The surface this nanobody covers spans helices, strands and loops of a DUF6318 domain-containing protein from Oryzihumus leptocrescens. It offers a mixture of aromatic, polar and charged side chains.

The target sequence is: MPAAARAHTPAGAEAFARYFFAQFNASLQQAKPDLLGGLASDACKSCQAFIDTAVEYRTNGQHYSGEPFTVATVGAIDQQGNDETRVLVSGVQHPGAVVDASGKIVQQTKYQKGQFSVHLKWINGAWVAEELKVVK

The starting nanobody is: QVQLVESGGGLVQPGGSLRLSCAASGSTSSIIKMGWYRQAPGEQRESVASMPLLILFFYADSVKGRFTISRDNAKNTVALQMNSLKPEDTAVYYCHARTKVGGSIEDYWGQGTQVTVSS

Predicted structure:
């Protein structure tokens, strides 16, 4: 985790949100759910769905070919004291593929713009993703 | 527990369109993924389209560009828009939901709706 993502500031929350989506991408590219495991609370249903997707890839010998979600912008948009913030994340999913161990394409994705509000809480000296919502 | 009810299947000519709908009821706040599977006679059930919450919509290669999954969170419904239908799309289509409560994963299935593409 980058040092910037460990800062207890709005800029640190922004850096953490970027890191979260980088780990999301890596978890699907490598079929490694553990890359997300420490970054999200159990209450984050979207985060659990992402972790479950990586578990399915690992179980099935599959992985994502390419980058699942390319982040364009991040910005803190709401704060509740120092310990909670919402970060607006925008980006795109380019057309991509899920491939099996032989390189056969088993699923495809379409181009899609995405904009998300990421609710972050500062818990035990670190940012943790508590909720992701689609904004649009 | 989650109950799933599909609708919208039927008979359509090649090149036609259908829209399937699935209504979820019960403990729907625990749902982490919804999607559509299909099963043709003599074949295994296969994933057609799925959406883990929010940012990824996955599609089988065979439906590339023709099918679109969508969700209406206010009504707890998921839909599958099927365009440019081919005889190969003939199958029973099943709504699927996955829940996570604590560490427990559960999968729920609808009863299925028949889609027949024939001239």
């Amino acid at each position: 985790m980058p040092a910037a993502a460990r800062a207890h500031t709005p800029a640190g929350a922004e850096a953490f949100a970027r890191y979260f989506f980088a780990q999301f991408n890596a978890s699907l590219q490598q079929a490694k759910p553990d890359l997300l495991g420490g970054l999200a609370s159990d209450a984050c249903k979207s985060c659990q769905a992402f972790i479950d997707t990586a578990v399915e890839y690992r179980t099935n010998g599959q992985h994502y070919s390419g980058e699942p979600f390319t982040v364009a912008t991040v910005g803190a948009i709401d704060q509740q004291g120092n310990d909670e913030t919402r970060v607006l994340v925008s980006g795109v999913q380019h057309p991509g593929a899920v491939v099996d161990a032989s390189g056969k394409i088993v699923q495809q994705t379409k181009y899609q713009k995405g904009q998300f509000s990421v609710h972050l809480k500062w818990i035990n000296g670190a940012w943790v993703a508590e909720e992701l919502k689609v904004v649009k | 527990q989650v109950q799933l009810v599909e609708s919208g299947g039927g008979l359509v000519q090649p090149g036609g369109s259908l829209r399937l709908s699935c209504a979820a009821s019960g403990s729907t706040s625990s749902i982490i993924k919804m999607g559509w599977y299909r099963q043709a006679p003599g074949e295994q059930r296969e994933s057609v389209a799925s959406m883990p919450l929010l940012i990824l919509f996955f599609y089988a290669d065979s439906v590339k560009g023709r099918f679109t999954i969508s969700r209406d969170n206010a009504k707890n419904t998921v839909a599958l828009q099927m365009n440019s239908l081919k005889p190969e799309d003939t199958a029973v289509y099943y709504c699927h939901a996955r829940t996570k409560v604590g560490g427990s994963i559960e999968d729920y299935w609808g009863q299925g709706t028949q889609v027949t593409v024939s001239s």

Residues are numbered sequentially along each chain, without an antibody numbering scheme. At the start, the binder's CDR2 lies across target Phe24, Phe50 and Phe116 and continues along the strand containing Gln108, with framework residues alongside. CDR1 and CDR3 face the helix bearing target Lys45, Asp52 and Glu56.

Every structure and outcome here is a computational prediction, and none comes from an experiment. Each trial modifies the best design so far, called the template, and is compared with it.

## Trial 1: position 57

The first substitution is phenylalanine 57 to tyrosine, in CDR2, where the original ring rests against target Gln112. The variant ranks lower than the template and is set aside. It cannot be placed on the target with confidence, so its contacts are unknown. Tyrosine adds only a hydroxyl group, and why that should matter here is unclear.

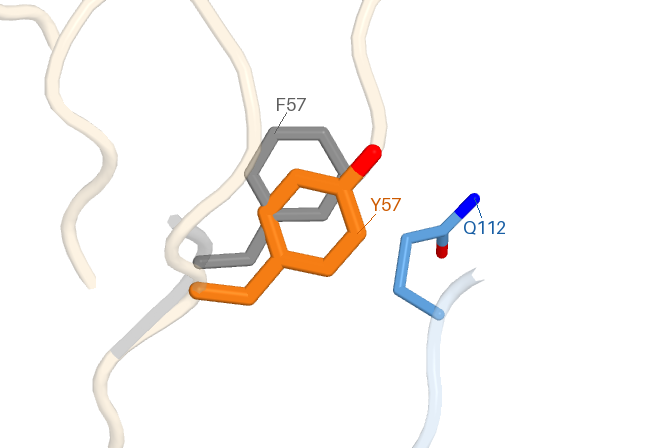
Phenylalanine 57 to tyrosine near target Gln112, with the old side chain in gray, the new one in orange and target residues in blue. The close-ups each come from a single predicted structure, whose polar contacts are dashed; the text goes by what most predictions agree on, which may be fewer bonds.

## Trial 2: position 56

Binder Leu56, also in CDR2, lies against target Phe24 and Gln93. Changing leucine 56 to histidine weakens predicted binding, and leucine stays. No reliable binding arrangement emerges. A flat, polar imidazole may be a poor replacement for an aliphatic side chain beside the target's phenyl ring.

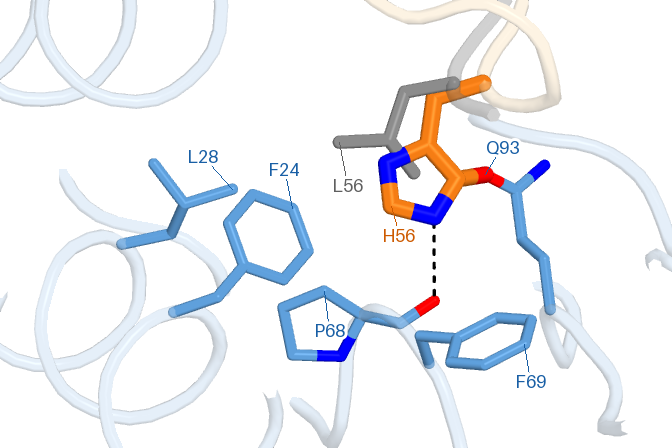
Leucine 56 to histidine, with target Phe24, Leu28, Phe69 and Gln93.

## Trial 3: position 53

This trial changes leucine 53 to glutamine, at a CDR2 position touching target Lys45 and Ser46. The variant scores level with the template, which is retained. Glutamine keeps the contact with Ser46 and exchanges Lys45 for Ala49, a turn further along the helix. The site apparently accepts a polar side chain as readily as leucine.

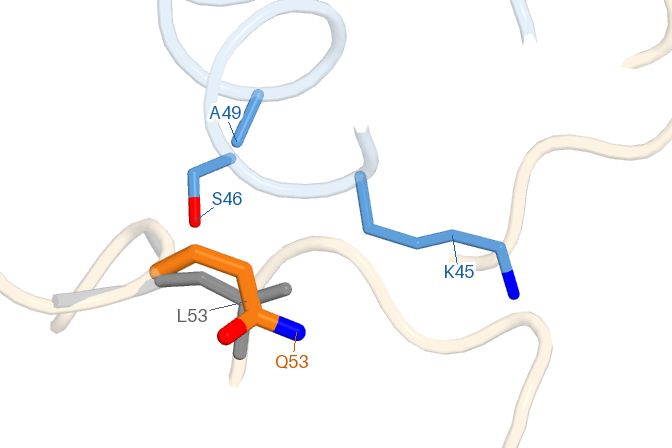
Leucine 53 to glutamine beside target Lys45, Ser46 and Ala49.

## Trial 4: position 57

The ring that meets target Gln112 is replaced by a branched side chain, phenylalanine 57 to leucine. The result is expected to be a much weaker binder and is discarded. Its position on the target is uncertain, leaving no contacts to interpret. Hydrophobic character alone does not seem sufficient at this position.

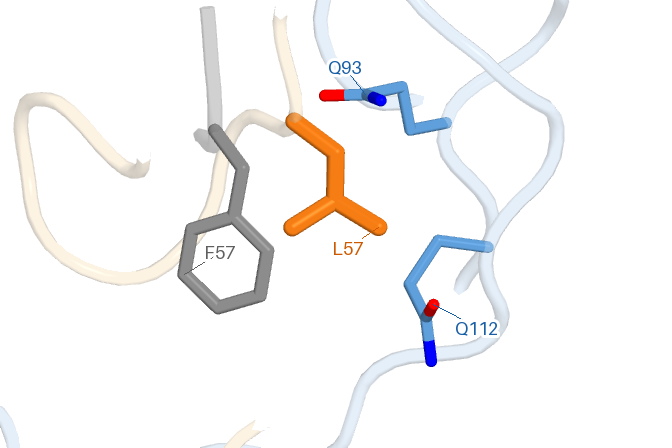
Phenylalanine 57 to leucine, with target Gln93 and Gln112.

## Trial 5: positions 57 and 98

Two substitutions come together, phenylalanine 57 to proline and arginine 98 to glutamine. Binder Phe57 touches target Gln112, while Arg98 in CDR3 forms salt bridges with target Asp52 and Glu56.

The variant scores far below the template, and neither change is kept. No dependable pose is found. Proline restricts the backbone and removes an amide hydrogen, while glutamine lacks the charge needed for salt bridges. Either or both could be responsible.

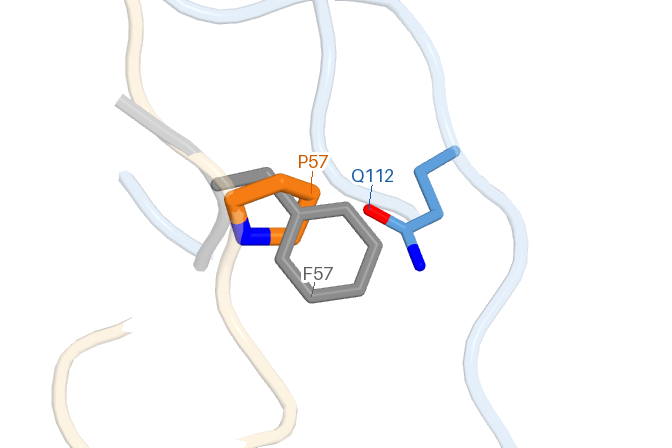
Phenylalanine 57 to proline near target Gln112, with the variant laid onto the earlier design's pose.

## Trial 6: position 54

In CDR2, binder Leu54 reaches target Ser46, Leu132, Lys133 and Val134. With leucine 54 to tryptophan, predicted binding is essentially unchanged, and the template stands. The indole only grazes Val134. Since the leucine's packing disappears at no clear cost, it probably contributes less than its reach suggests.

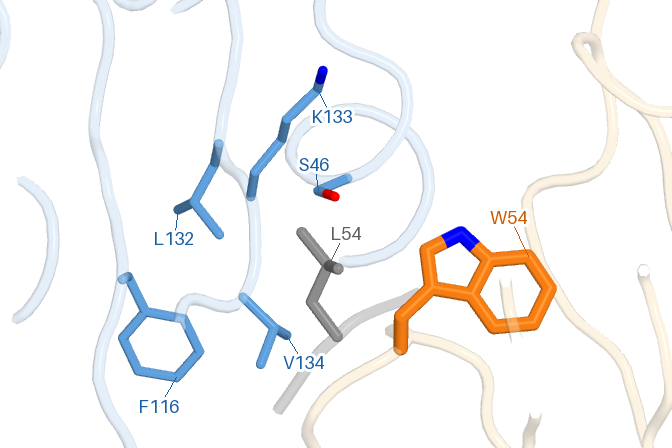
Leucine 54 to tryptophan among target Ser46, Phe116, Leu132, Lys133 and Val134.

## Trial 7: position 105

The binder's Ile105, in CDR3, makes only glancing contact with target Asp52. The substitution isoleucine 105 to asparagine ranks about the same and is not adopted. Asparagine forms a hydrogen bond to Asp52, while binder Lys100 stops packing against target Gln48. The changes may cancel, or the new bond may be worth little because water can satisfy the same groups.

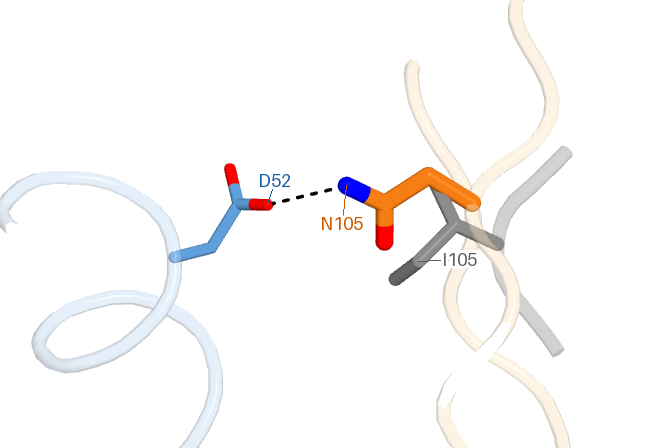
Isoleucine 105 to asparagine in the binder, beside target Asp52.

## Trial 8: position 55

Binder Ile55 in CDR2 sits against an aromatic cluster of target Phe24, Phe50 and Phe116. On changing isoleucine 55 to phenylalanine, the modelled interface improves, and this variant becomes the template.

The new ring keeps those partners and also reaches target Phe69. The likely explanation is that the cluster has room that isoleucine leaves empty. A larger, flat side chain can bury more nonpolar surface and pack against the surrounding rings.

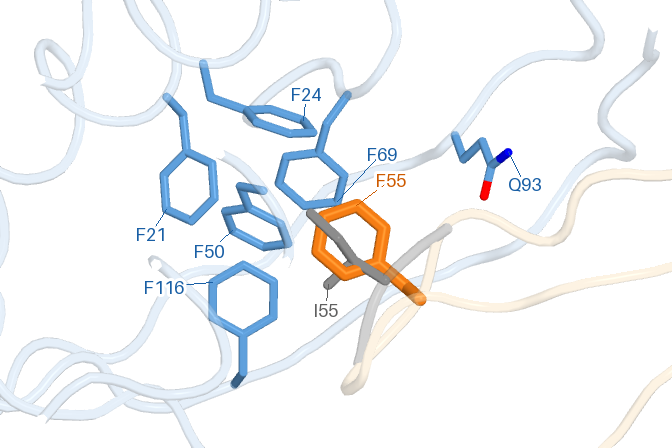
Isoleucine 55 to phenylalanine amid target Phe21, Phe24, Phe50, Phe69 and Phe116.

## Trial 9: positions 53 and 59

This trial combines leucine 53 to tyrosine with tyrosine 59 to arginine, both in CDR2. Binder Leu53 contacts target Lys45 and Ser46. Binder Tyr59 lies against target Lys110 and makes a backbone-to-backbone hydrogen bond with Gln108. The pair ranks lower, so the template is unchanged.

The binder shifts on the target. Tyr53 retains only Lys45, and Arg59 skims the surface without the backbone bond. Binder Phe57 and Phe58 find new aromatic partners, while Leu54 and Leu56 lose hydrophobic contacts. Disrupted pairing with the target strand may explain the decline, but the effects of the two substitutions cannot be separated.

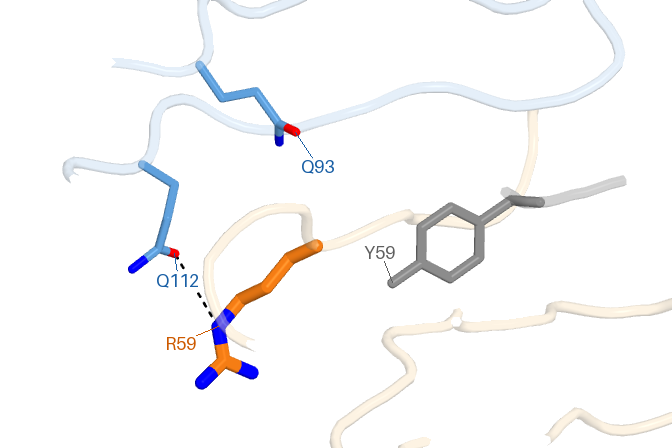
Tyrosine 59 to arginine near target Gln93 and Gln112, with the old binder laid onto the new pose.

## Trial 10: position 58

Binder Phe58 in CDR2 spreads across target Thr53, Tyr64, Val98, Gln107 and Thr109. The substitution phenylalanine 58 to leucine scores above the template and is carried forward.

Leucine packs only against Gln107 and Thr109, and binder Leu56 loses its hold on target Phe24. These reduced contacts do not explain the gain. One possibility is that the smaller side chain sits more comfortably against the strand.

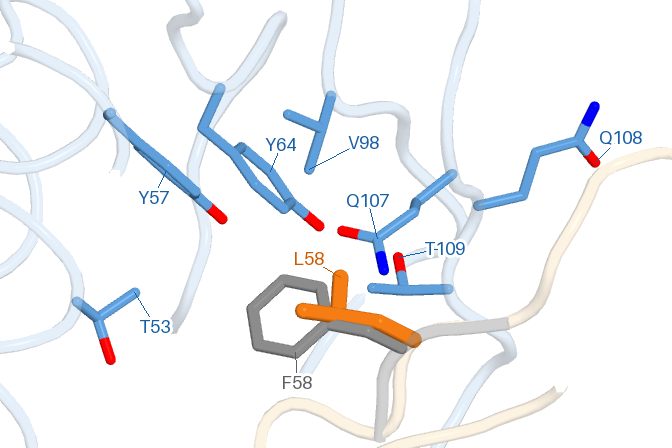
Phenylalanine 58 to leucine, with target Thr53, Tyr64, Val98, Gln107 and Thr109.

## Trial 11: position 53

The leucine beside target Lys45 and Ser46 now takes a positive charge, through leucine 53 to arginine. Predicted binding is stronger, and arginine joins the template.

It touches the same residues and forms no salt bridge. Nearby, binder Leu54 gains a backbone hydrogen bond to target Gln112, while Phe57 loosens from that residue. Arginine's long aliphatic stem can pack much as leucine does, and the benefit may come indirectly from a small adjustment of the loop.

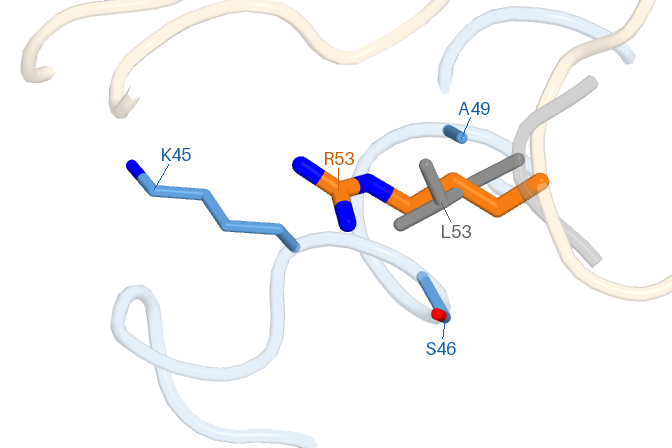
Leucine 53 to arginine beside target Lys45, Ser46 and Ala49.

## Trial 12: position 57

In the current template, binder Phe57 only brushes target Gln93, Gln108, Thr109 and Gln112. Changing phenylalanine 57 to glutamate leaves the modelled interface about as good as before, and phenylalanine is retained.

Glutamate makes a hydrogen bond to Gln112, and binder Phe55 and Leu58 gain packing. Against this, binder Leu54 loses its bond to Gln112, Lys33 its salt bridge to target Asp52, and Ile32 its contact with Gln48. The exchanges may balance. An aromatic ring seems dispensable in this template, although the earlier replacements were made in a different background.

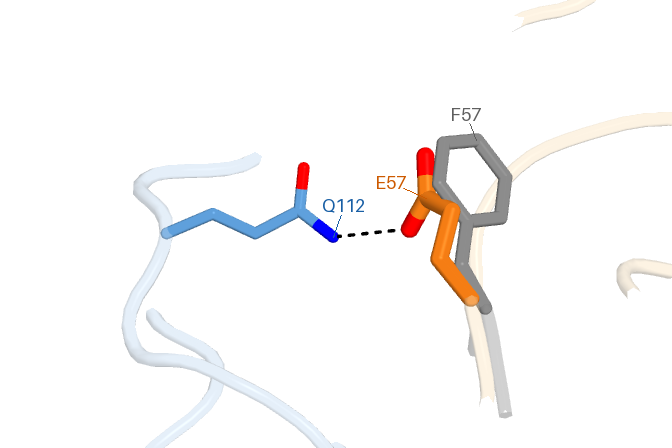
Phenylalanine 57 to glutamate beside target Gln112.

## Trial 13: position 56

Binder Leu56 now nestles against target Phe24, Leu28 and Tyr64, with a backbone hydrogen bond to Gln93. The substitution leucine 56 to tyrosine ranks far lower and is dropped. The prediction settles on no trustworthy pose. Taken with the histidine result, this suggests that rigid rings bearing polar groups fit poorly in this largely nonpolar site.

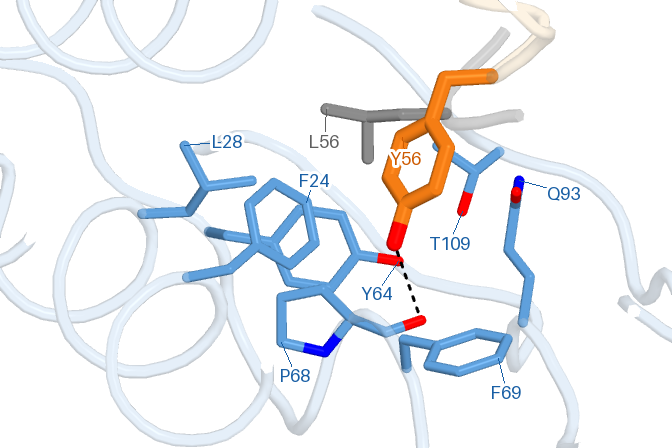
Leucine 56 to tyrosine among target Phe24, Leu28, Tyr64, Phe69 and Gln93.

## Trial 14: positions 54 and 100

Here leucine 54 to glycine accompanies lysine 100 to tyrosine. Binder Leu54 contacts target Ser46, Phe50, Phe116, Leu132 and Lys133, and its backbone bonds to Gln112. Lys100 in CDR3 has a hydrogen bond to target Gln48. The variant is expected to be a stronger binder, and both substitutions enter the template.

Glycine scarcely reaches target Val134. Tyr100 packs against and hydrogen bonds to both Asp42 and Gln48, with a backbone bond to Lys45. Binder Phe55 gains contact with target Gln93 and Phe57 regains Gln112, while Ile32, Lys33 and Leu56 each give up some contact. Tyrosine's combination of ring and hydroxyl may suit this polar edge, and glycine may let CDR2 relax, but neither is tested alone.

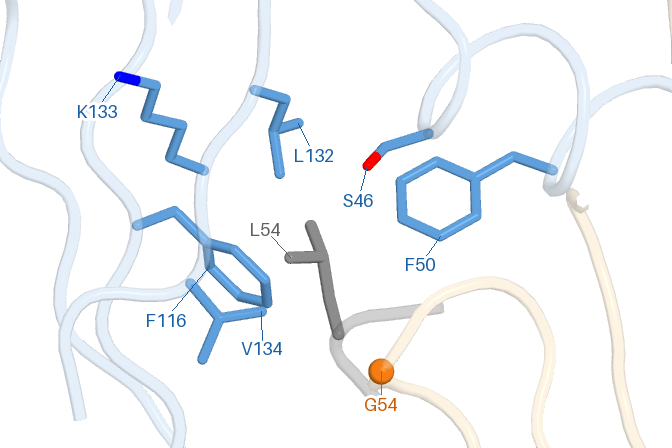
Leucine 54 to glycine, with target Ser46, Phe50, Phe116, Leu132, Lys133 and Val134.

## Trial 15: position 53

Next comes arginine 53 to proline, replacing the side chain that lies along target Lys45 and Ser46. The modelled interface deteriorates, and arginine remains.

Proline touches Ser46 and Ala49 but misses Lys45. Binder Lys33 recovers its salt bridge to target Asp52, while Phe57 loses Gln112. Glutamine made the same shift toward Ala49 without penalty against leucine, so proline's backbone constraint, or the loss of arginine's particular advantage, is a likelier cause.

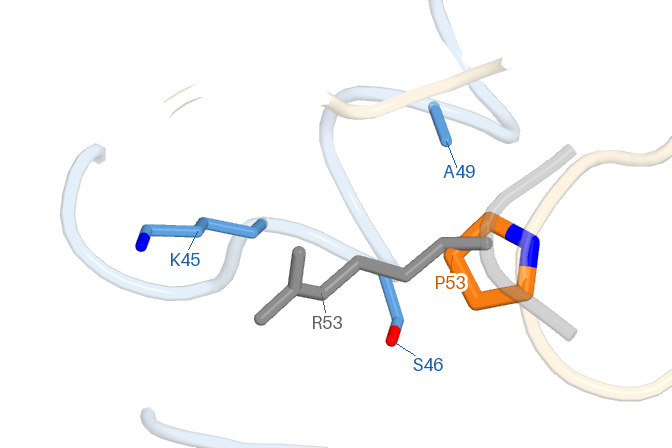
Arginine 53 to proline beside target Lys45, Ser46 and Ala49.

## Trial 16: position 102

Binder Gly102 in CDR3 lies just within reach of target Asp42. The substitution glycine 102 to asparagine scores about even with the template and is not taken up. Asparagine is no more engaged with Asp42 than glycine was, which suggests that this position lies at the margin of the interface.

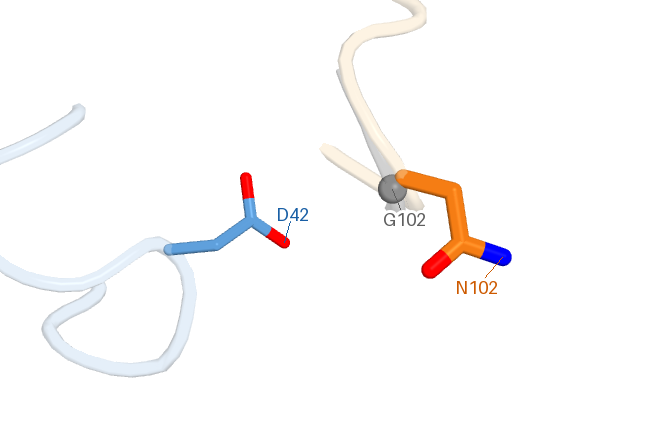
Glycine 102 to asparagine near target Asp42.

## What the target asks of a binder

The best design is the template from trial 14, carrying Arg53, Gly54, Phe55, Leu58 and Tyr100. It ranks far higher than the starting nanobody, and its interface is predicted with confidence.

Its sequence is: QVQLVESGGGLVQPGGSLRLSCAASGSTSSIIKMGWYRQAPGEQRESVASMPRGFLFLYADSVKGRFTISRDNAKNTVALQMNSLKPEDTAVYYCHARTYVGGSIEDYWGQGTQVTVSS

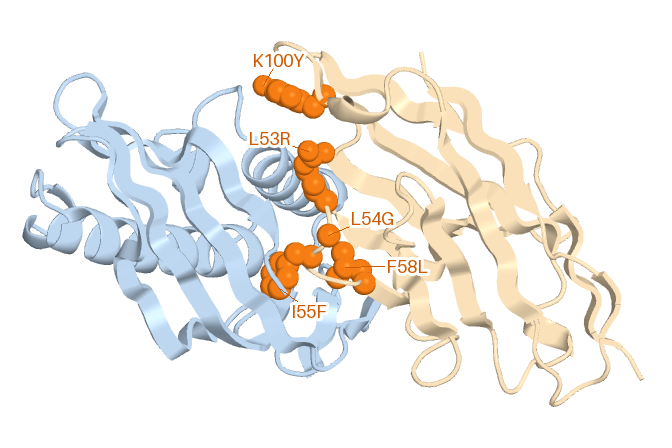
The whole final complex, with the target in pale blue, the binder in pale orange and the side chains that differ from the start as orange spheres.

The predictions favor a binder that fills the target's cluster of Phe24, Phe50, Phe69 and Phe116 with phenylalanine at position 55. Around that anchor, they prefer arginine at 53 against target Lys45 and Ser46, and leucine over phenylalanine at 58 against target Gln107. Glycine at 54 and tyrosine at 100 are favored as a pair, with the tyrosine engaging target Asp42 and Gln48.

Polar contacts flank this core in the model. Binder Tyr59 and Asp61 pair with the target backbone at Gln108 and Val106, and framework Phe67 and Thr68 hydrogen bond to target Lys110. The positive charges of binder Lys33 and Arg98 meet target Glu56, with Arg98 also reaching Asp52. These look worth preserving, though none is tested in isolation.

The predictions argue against histidine or tyrosine in place of binder Leu56, proline at 53, and tyrosine or leucine at 57, where phenylalanine is the safer choice and glutamate is tolerated in a later template. They also disfavor Pro57 combined with Gln98, and Tyr53 combined with Arg59. Asparagine at binder position 102 or 105 offers no predicted advantage.